Student: The target is a bacterial DUF2384 domain-containing protein, with this sequence: MATLAPEAADRGAVLTAAVARIADLWQWNNGRLGQVLGLSPATVSRLRHGQARLDPASKSFEAGQFLLRLFRSLDALLGSDDDAARRWLEADNLDLGGKPIDHVGTMRGLMGLCDYVDAWRARV

The starting minibinder is: MTEEEKKKEAIIDIQAYILVFGVEEKLKTLPEEDAELVKKFMKASRDGDADSLSLEELERVKKILFN

Backbone model:
Amino acid sequence: MATLAPEAADRGAVLTAAVARIADLWQWNNGRLGQVLGLSPATVSRLRHGQARLDPASKSFEAGQFLLRLFRSLDALLGSDDDAARRWLEADNLDLGGKPIDHVGTMRGLMGLCDYVDAWRARV
Amino acid sequence: MTEEEKKKEAIIDIQAYILVFGVEEKLKTLPEEDAELVKKFMKASRDGDADSLSLEELERVKKILFN
């Protein structure tokens, strides 16, 4: 659990822990996180238990960066309420023609969600 | 890498660090000037405006946190 120390941190290890934390906060199973990262549920389990890390040169790392961007955008929009963010992702959204969470399985969909949330924040 | 690409990379690395570790323990031990810079990042990040910090500021925050 608290095995990653700040002095030992590198970009791969830190982002791995970050996406694992996001999955915990949003109550995502390994299948959902795997859909985002393009990884099997078994590999995701190893990532979430500190037994593997994302390679900064990989597409999975890039997906994780966009997931973190989405998390930060929703956090800013919804006032640091992770349950509200989880519910926002799971609720039908007329602008998106369905549930936002159904878009996270492709890089284009994930990037589009980031853009959508950022544009919504700028309405005010 | 362009300056904008370098900034985006630094911001994401910093935000990932903060999500995992927070900054409270780090802030207790930092010199005042470094603590203020980290706090400046935190405010800008919360406001969705982290790119308002310069590349030099972002690289400094990253060095403070990852070292």

Tutor: All structures and binding outcomes here are computed predictions, not measurements.

Student: What happens if the binder's tyrosine 17 changes to leucine?

Tutor: The modelled interaction gets much weaker, so the starting design remains the baseline. Either side chain only grazes target Val14, but elsewhere binder Ala16 loses its packing on target Leu15, and binder Phe66 comes off target Val14. The ring may help seat the binder's first helix, though its own contact doesn't explain so large a loss.

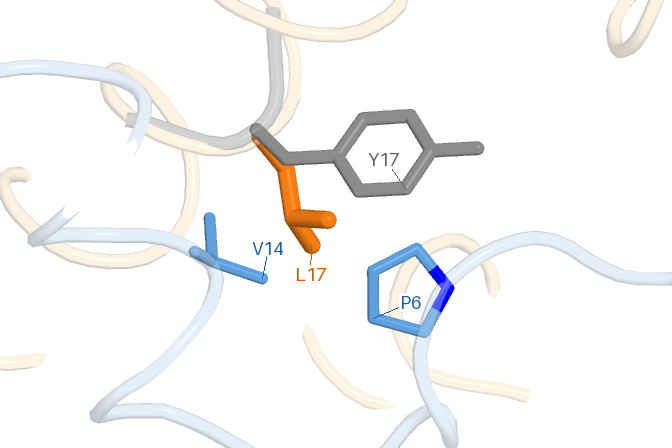
Tyrosine 17 to leucine near target Pro6 and Val14, with the old side chain gray, the new one orange and target residues blue. Each close-up shows one of several predicted models, with close polar atoms joined by dashes; some don't hold up in repeat predictions, and the text doesn't count them.

Student: What about glutamine 15 to asparagine?

Tutor: The predicted effect is neutral, and the baseline stays. The shorter amide still rests against target Arg72, which may be why it is tolerated. Binder Phe21 also picks up packing on target Ala9, without a clear benefit.

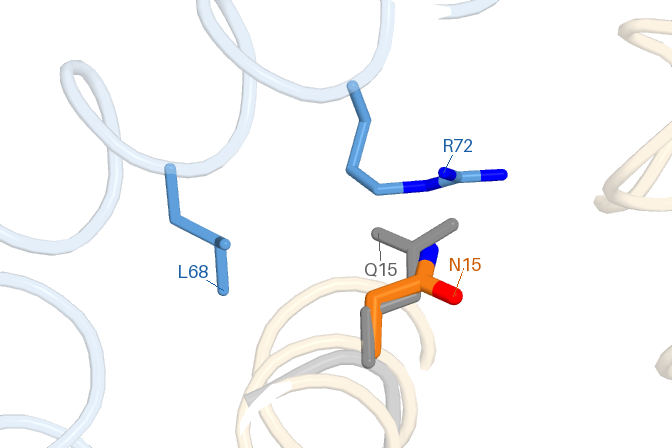
Glutamine 15 to asparagine, with target Leu68 and Arg72.

Student: And aspartate 47 to leucine?

Tutor: Affinity is expected to stay about the same, so the edit isn't kept. Both residues, in the binder's third helix, merely brush target Arg121. The acid forms no salt bridge there, so removing its charge probably costs little.

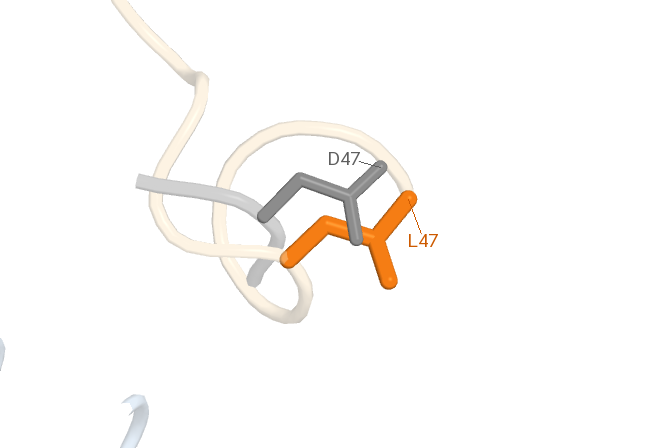
Aspartate 47 to leucine, with no target residue close enough to be drawn.

Student: How does phenylalanine 21 to tyrosine fare?

Tutor: The predicted effect is positive, and this candidate becomes the baseline. In the first helix, binder Phe21 hardly reaches target Val14, whereas Tyr21 lies against the target's N-terminal Thr3, Leu4, Ala5 and Pro6. Binder Val20 also gains a backbone-to-backbone hydrogen bond with target Thr3. The hydroxyl may suit this partly polar stretch, although it makes no identified hydrogen bond itself.

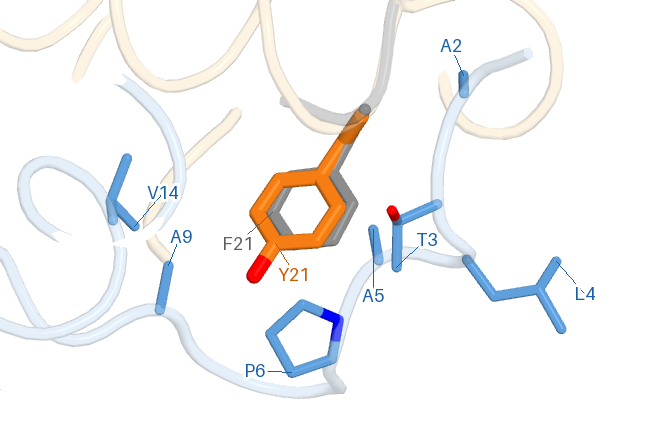
Phenylalanine 21 to tyrosine, with target residues including Thr3, Leu4, Ala5 and Pro6.

Student: Suppose a candidate combines isoleucine 12 to glutamate, tyrosine 17 to aspartate, leucine 19 to tyrosine and tyrosine 21 to phenylalanine.

Tutor: That is expected to reduce affinity sharply, and no reliable bound arrangement emerges. In the baseline, binder Ile12 packs on target Gln65, Leu68 and Arg69, binder Tyr17 on target Ala9 and Val14, and binder Leu19 on target Ala18, Arg21, Ile22 and Phe71. Added charge or bulk could disturb these contacts, and the Tyr21 gain is reversed too. No single edit can be blamed, and none is kept.

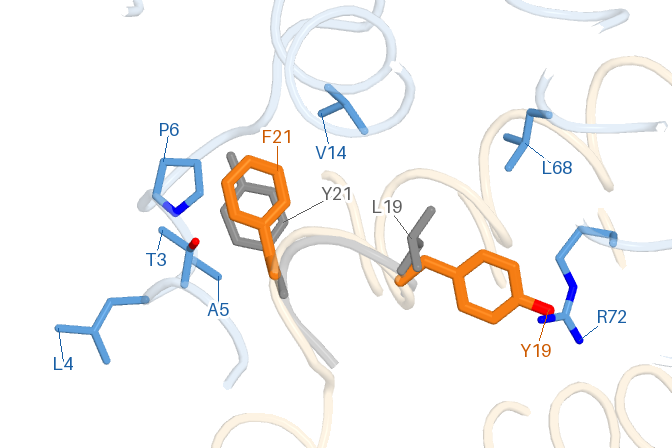
Tyrosine 21 to phenylalanine and leucine 19 to tyrosine, laid onto the earlier design's pose, with target residues including Thr3 to Pro6, Leu68 and Arg72.

Student: What of aspartate 13 to tyrosine, glutamine 15 to tyrosine, tyrosine 21 to leucine and lysine 62 to leucine?

Tutor: The modelled interaction gets weaker, leaving the baseline in place. Binder Tyr13 packs on target Arg11, Leu15 and Phe61 and hydrogen-bonds to target Gln65. Binder Tyr15 extends from target Arg72 to Leu68 and Phe71, with a hydrogen bond to target Asp75, and binder Leu62 rests on target Arg11.

However, binder Asp13 and Glu9 no longer form salt bridges with that arginine, and binder Leu21 retains only target Leu4. These losses may outweigh the new packing.

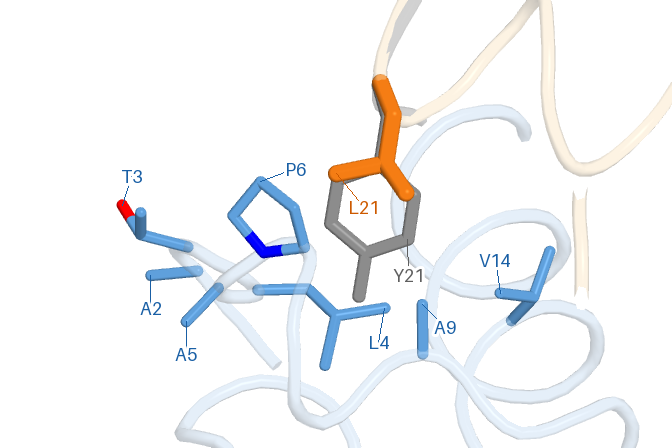
Tyrosine 21 to leucine, with target residues including Thr3, Leu4, Ala5 and Pro6.

Student: Take glutamate 9 to aspartate, tyrosine 17 to histidine, valine 20 to leucine and serine 45 to leucine.

Tutor: The predicted effect is strongly negative, and the baseline holds. The binder can't be placed with confidence, so any explanation is tentative. Binder Val20 sits against target Ala17 and Ala18, where leucine might be too long. Leucine also can't reproduce binder Ser45's side-chain hydrogen bonding toward target Arg72, and histidine offers a smaller ring than binder Tyr17.

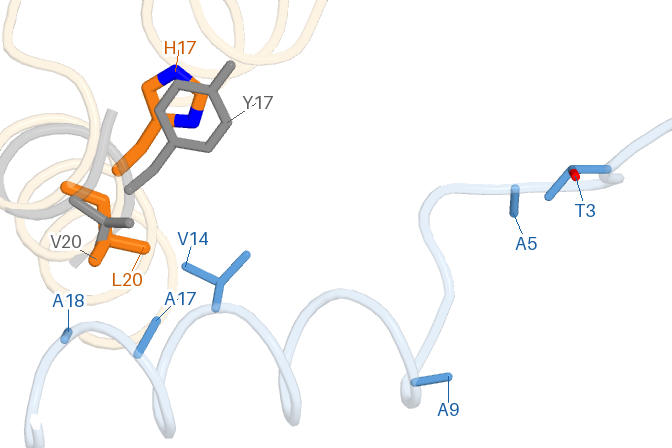
Valine 20 to leucine and tyrosine 17 to histidine, with target residues including Ala9, Val14, Ala17 and Ala18.

Student: What does aspartate 13 to glutamate do?

Tutor: It leaves the modelled interaction essentially unchanged and isn't adopted. Binder Glu13 keeps both the packing and the salt bridge with target Arg11. Arginine is long and flexible, so it can plausibly meet an acid of either length.

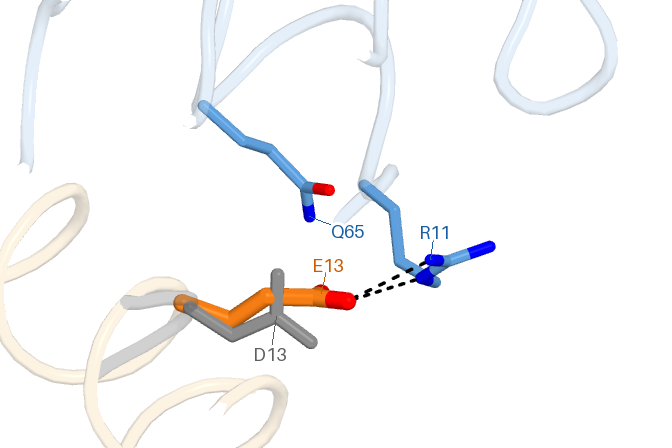
Aspartate 13 to glutamate, with target Arg11 and Gln65.

Student: How about glutamate 9 to leucine, isoleucine 12 to leucine, leucine 19 to lysine and valine 20 to glutamate?

Tutor: These are expected to reduce affinity greatly, with no dependable complex, so the baseline stands. Binder Leu9 cannot form the salt bridge to target Arg11. The edits at binder positions 19 and 20 put charges against a largely nonpolar patch around target Ala18, and the lysine would be near the like charge of target Arg21. Any of these could contribute.

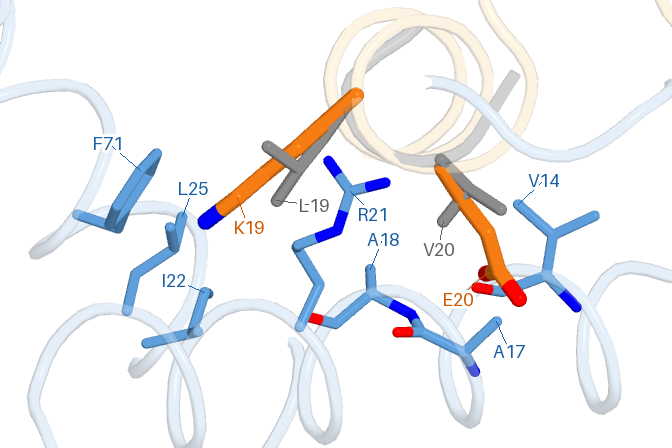
Leucine 19 to lysine and valine 20 to glutamate, laid onto the earlier design's pose, with target residues including Ala17, Ala18, Arg21 and Phe71.

Student: And isoleucine 12 to glutamine, glutamine 15 to isoleucine, tyrosine 21 to tryptophan and phenylalanine 66 to tyrosine?

Tutor: The modelled interaction gets far weaker, the binding position is uncertain, and nothing carries forward. Binder position 12 turns polar where it packed on target Leu68, position 15 loses its amide beside target Arg72, and position 21 puts a larger ring by the target's N-terminus. Binder Phe66, on target Ala9, Arg11 and Val14, gains only a hydroxyl. The contributions can't be separated.

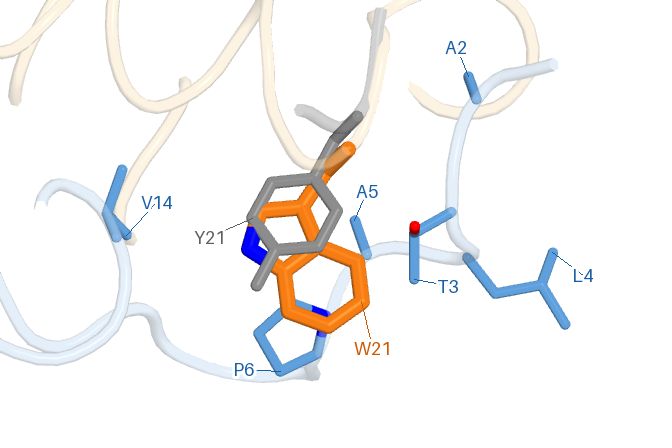
Tyrosine 21 to tryptophan, laid onto the earlier design's pose, with target residues including Thr3 to Pro6.

Student: What comes of lysine 8 to methionine, serine 45 to aspartate, phenylalanine 66 to tyrosine and asparagine 67 to serine?

Tutor: This candidate is expected to enhance affinity, and all its edits enter the baseline. Binder Lys8 sat near the like charge of target Arg69, while Met8 is neutral and makes no lasting contact. Binder Asp45 replaces serine's hydrogen bond to target Arg72 with a salt bridge. Binder Tyr66 keeps the old packing and the backbone hydrogen bond to target Ala9, and binder Ser67, like asparagine, only skims target Glu7 and Ala8.

Better charge matching is a plausible reason, though no edit is isolated. The gain comes despite binder Val20 losing its bond to target Thr3, and binder Tyr21 leaving target Thr3 and Leu4.

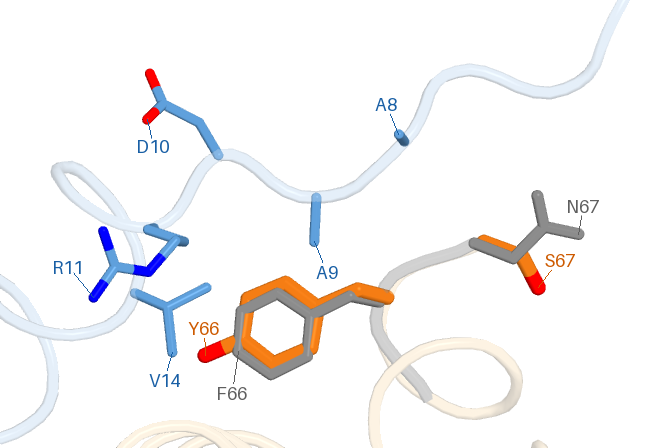
Phenylalanine 66 to tyrosine and asparagine 67 to serine, with target Ala8 to Arg11 and Val14.

Student: Consider isoleucine 12 to glutamate, glutamine 15 to phenylalanine, alanine 16 to glycine and leucine 19 to glutamate.

Tutor: The predicted effect is very negative, so the baseline is retained. Binder Glu12 and Glu19 form salt bridges with target Arg69 and Arg21, respectively, and binder Phe15 spreads onto target Leu68 and Phe71. Yet binder position 19 loses its packing on target Ala18 and Ile22, position 12 comes off target Gln65, and binder Gly48 loses a backbone hydrogen bond to target Arg121. The salt bridges may not repay the lost packing, and glycine may loosen the helix.

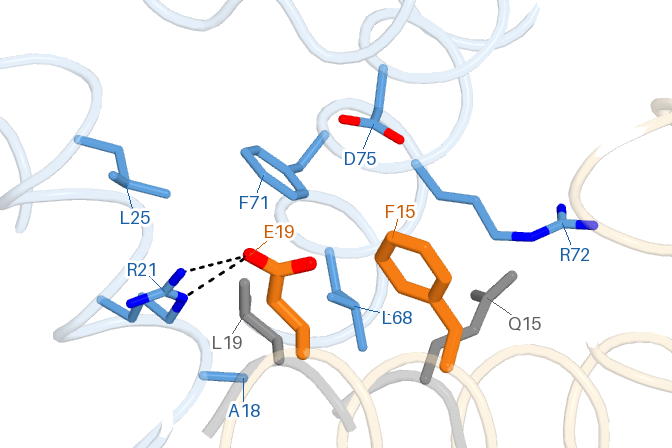
Leucine 19 to glutamate and glutamine 15 to phenylalanine, with target residues including Ala18, Arg21, Phe71 and Arg72.

Student: What if the only edit is glutamate 9 to arginine?

Tutor: The modelled interaction gets drastically weaker, with no trustworthy placement, and the edit is dropped. Binder Glu9 forms a salt bridge with target Arg11, so reversing its charge probably turns attraction into repulsion.

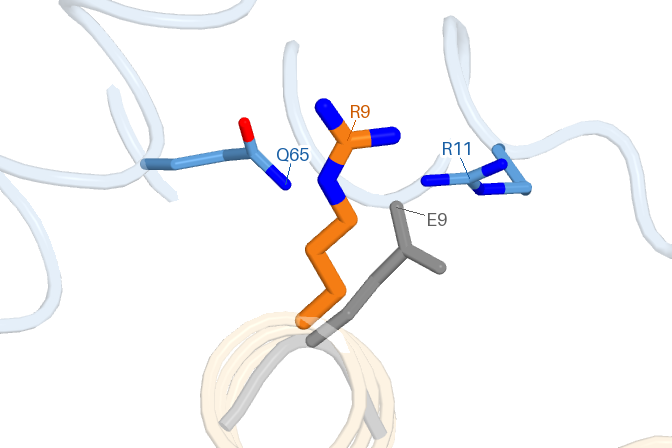
Glutamate 9 to arginine, with target Arg11 and Gln65.

Student: What about glutamate 9 to aspartate, leucine 19 to methionine, arginine 46 to lysine and lysine 62 to alanine?

Tutor: Little change in affinity is expected, and the baseline stays. Binder Asp9 preserves the salt bridge to target Arg11 and adds a hydrogen bond to target Gln65. Binder Met19 covers the same patch as leucine, adding a backbone hydrogen bond with target Arg21, while binder position 46 has no steady contact either way. Binder Ala62 removes a like charge near target Arg11, but the set brings no net gain.

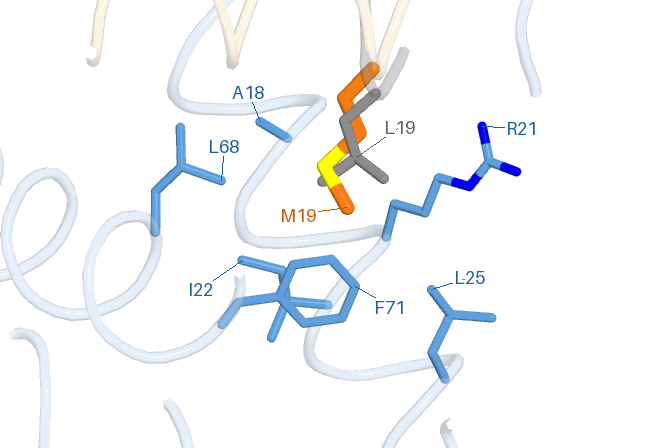
Leucine 19 to methionine, with target residues including Ala18, Arg21, Ile22 and Phe71.

Student: How do alanine 16 to tyrosine, tyrosine 17 to glutamate, leucine 19 to methionine and lysine 62 to arginine fare together?

Tutor: Their predicted effect is severely negative, with no convincing complex, so none is kept. Binder Ala16 lies just within reach of target Val14, Leu15, Ala18 and Leu68, where tyrosine may not fit. Binder position 17 also trades its ring on target Ala9 for a charge, and position 62 stays positive near target Arg11. Methionine is a less likely cause, since the previous candidate tolerates it.

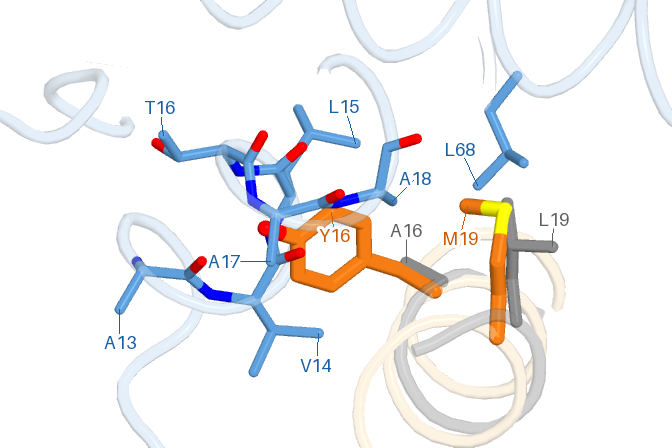
Leucine 19 to methionine and alanine 16 to tyrosine, laid onto the earlier design's pose, with target residues including Val14, Leu15, Ala18 and Leu68.

Student: And tyrosine 17 to tryptophan?

Tutor: The predicted effect is about neutral, so tyrosine stays. The binder's ring shifts its packing from target Ala9 to Val14. Given the leucine result, a large aromatic side chain seems to matter more than its exact partner.

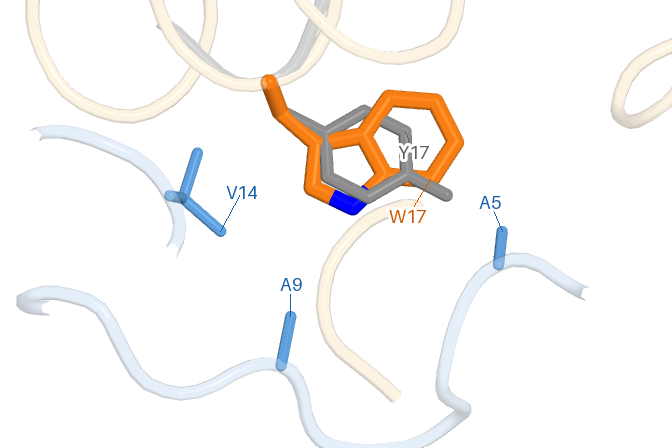
Tyrosine 17 to tryptophan, with target Ala5, Ala9 and Val14.

Student: What does aspartate 45 to leucine do?

Tutor: It is expected to reduce affinity and isn't carried forward. Binder Asp45 forms a salt bridge with target Arg72, which leucine scarcely touches. This lone edit supports the value of the charge pair, although it doesn't show how much aspartate gains over serine.

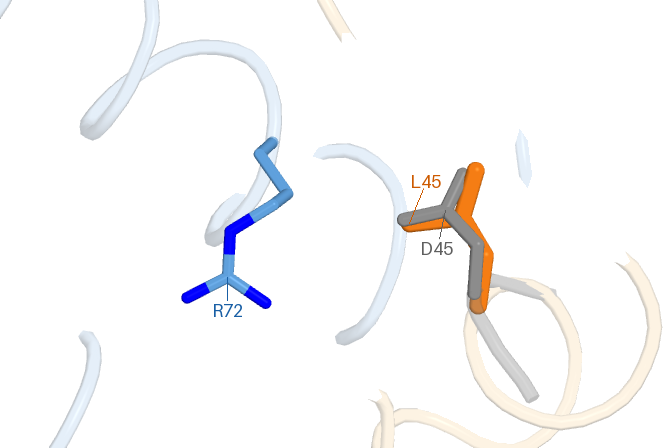
Aspartate 45 to leucine, with target Arg72.

Student: Which design is best overall?

Tutor: The current baseline, carrying Met8, Tyr21, Asp45, Tyr66 and Ser67. Its modelled interaction is much stronger than the starting design's, and its interface is confidently predicted. Its sequence is: MTEEEKKMEAIIDIQAYILVYGVEEKLKTLPEEDAELVKKFMKADRDGDADSLSLEELERVKKILYS

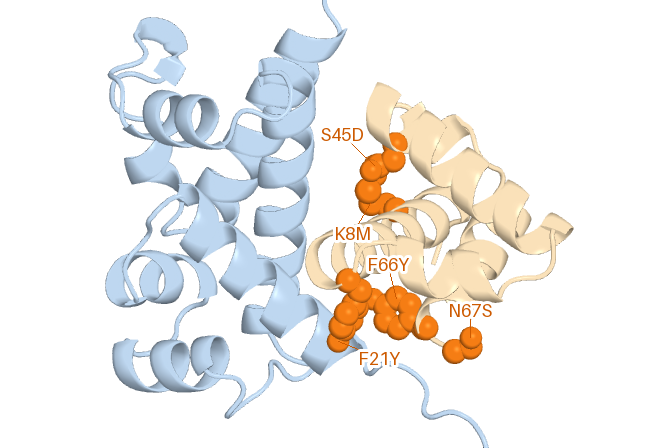
The whole final complex, with the target pale blue, the binder pale orange and side chains that differ from the start as orange spheres.

Student: So what does this target want from a binder?

Tutor: The predictions favor acids facing its arginines: glutamate or aspartate at binder positions 9 and 13 for target Arg11, and aspartate at binder position 45 for target Arg72.

They also favor nonpolar packing along the first helix. Binder Ile12 lies on target Gln65 and Arg69, binder Leu19 or Met19 on target Ala18, Arg21, Ile22 and Phe71, and binder Val20 on target Ala17 and Ala18. An amide at binder position 15 suits target Arg72, and aromatic rings at binder positions 17 and 66 cover the region around target Ala9 and Val14. Tyrosine is favored at binder position 21, although its N-terminal contacts don't all persist.

The clearest things to avoid are arginine at binder position 9 and leucine at 17 or 45. Charges at binder positions 12, 19 and 20 and bulk at 16 also look unfavorable, though that evidence comes only from combined edits.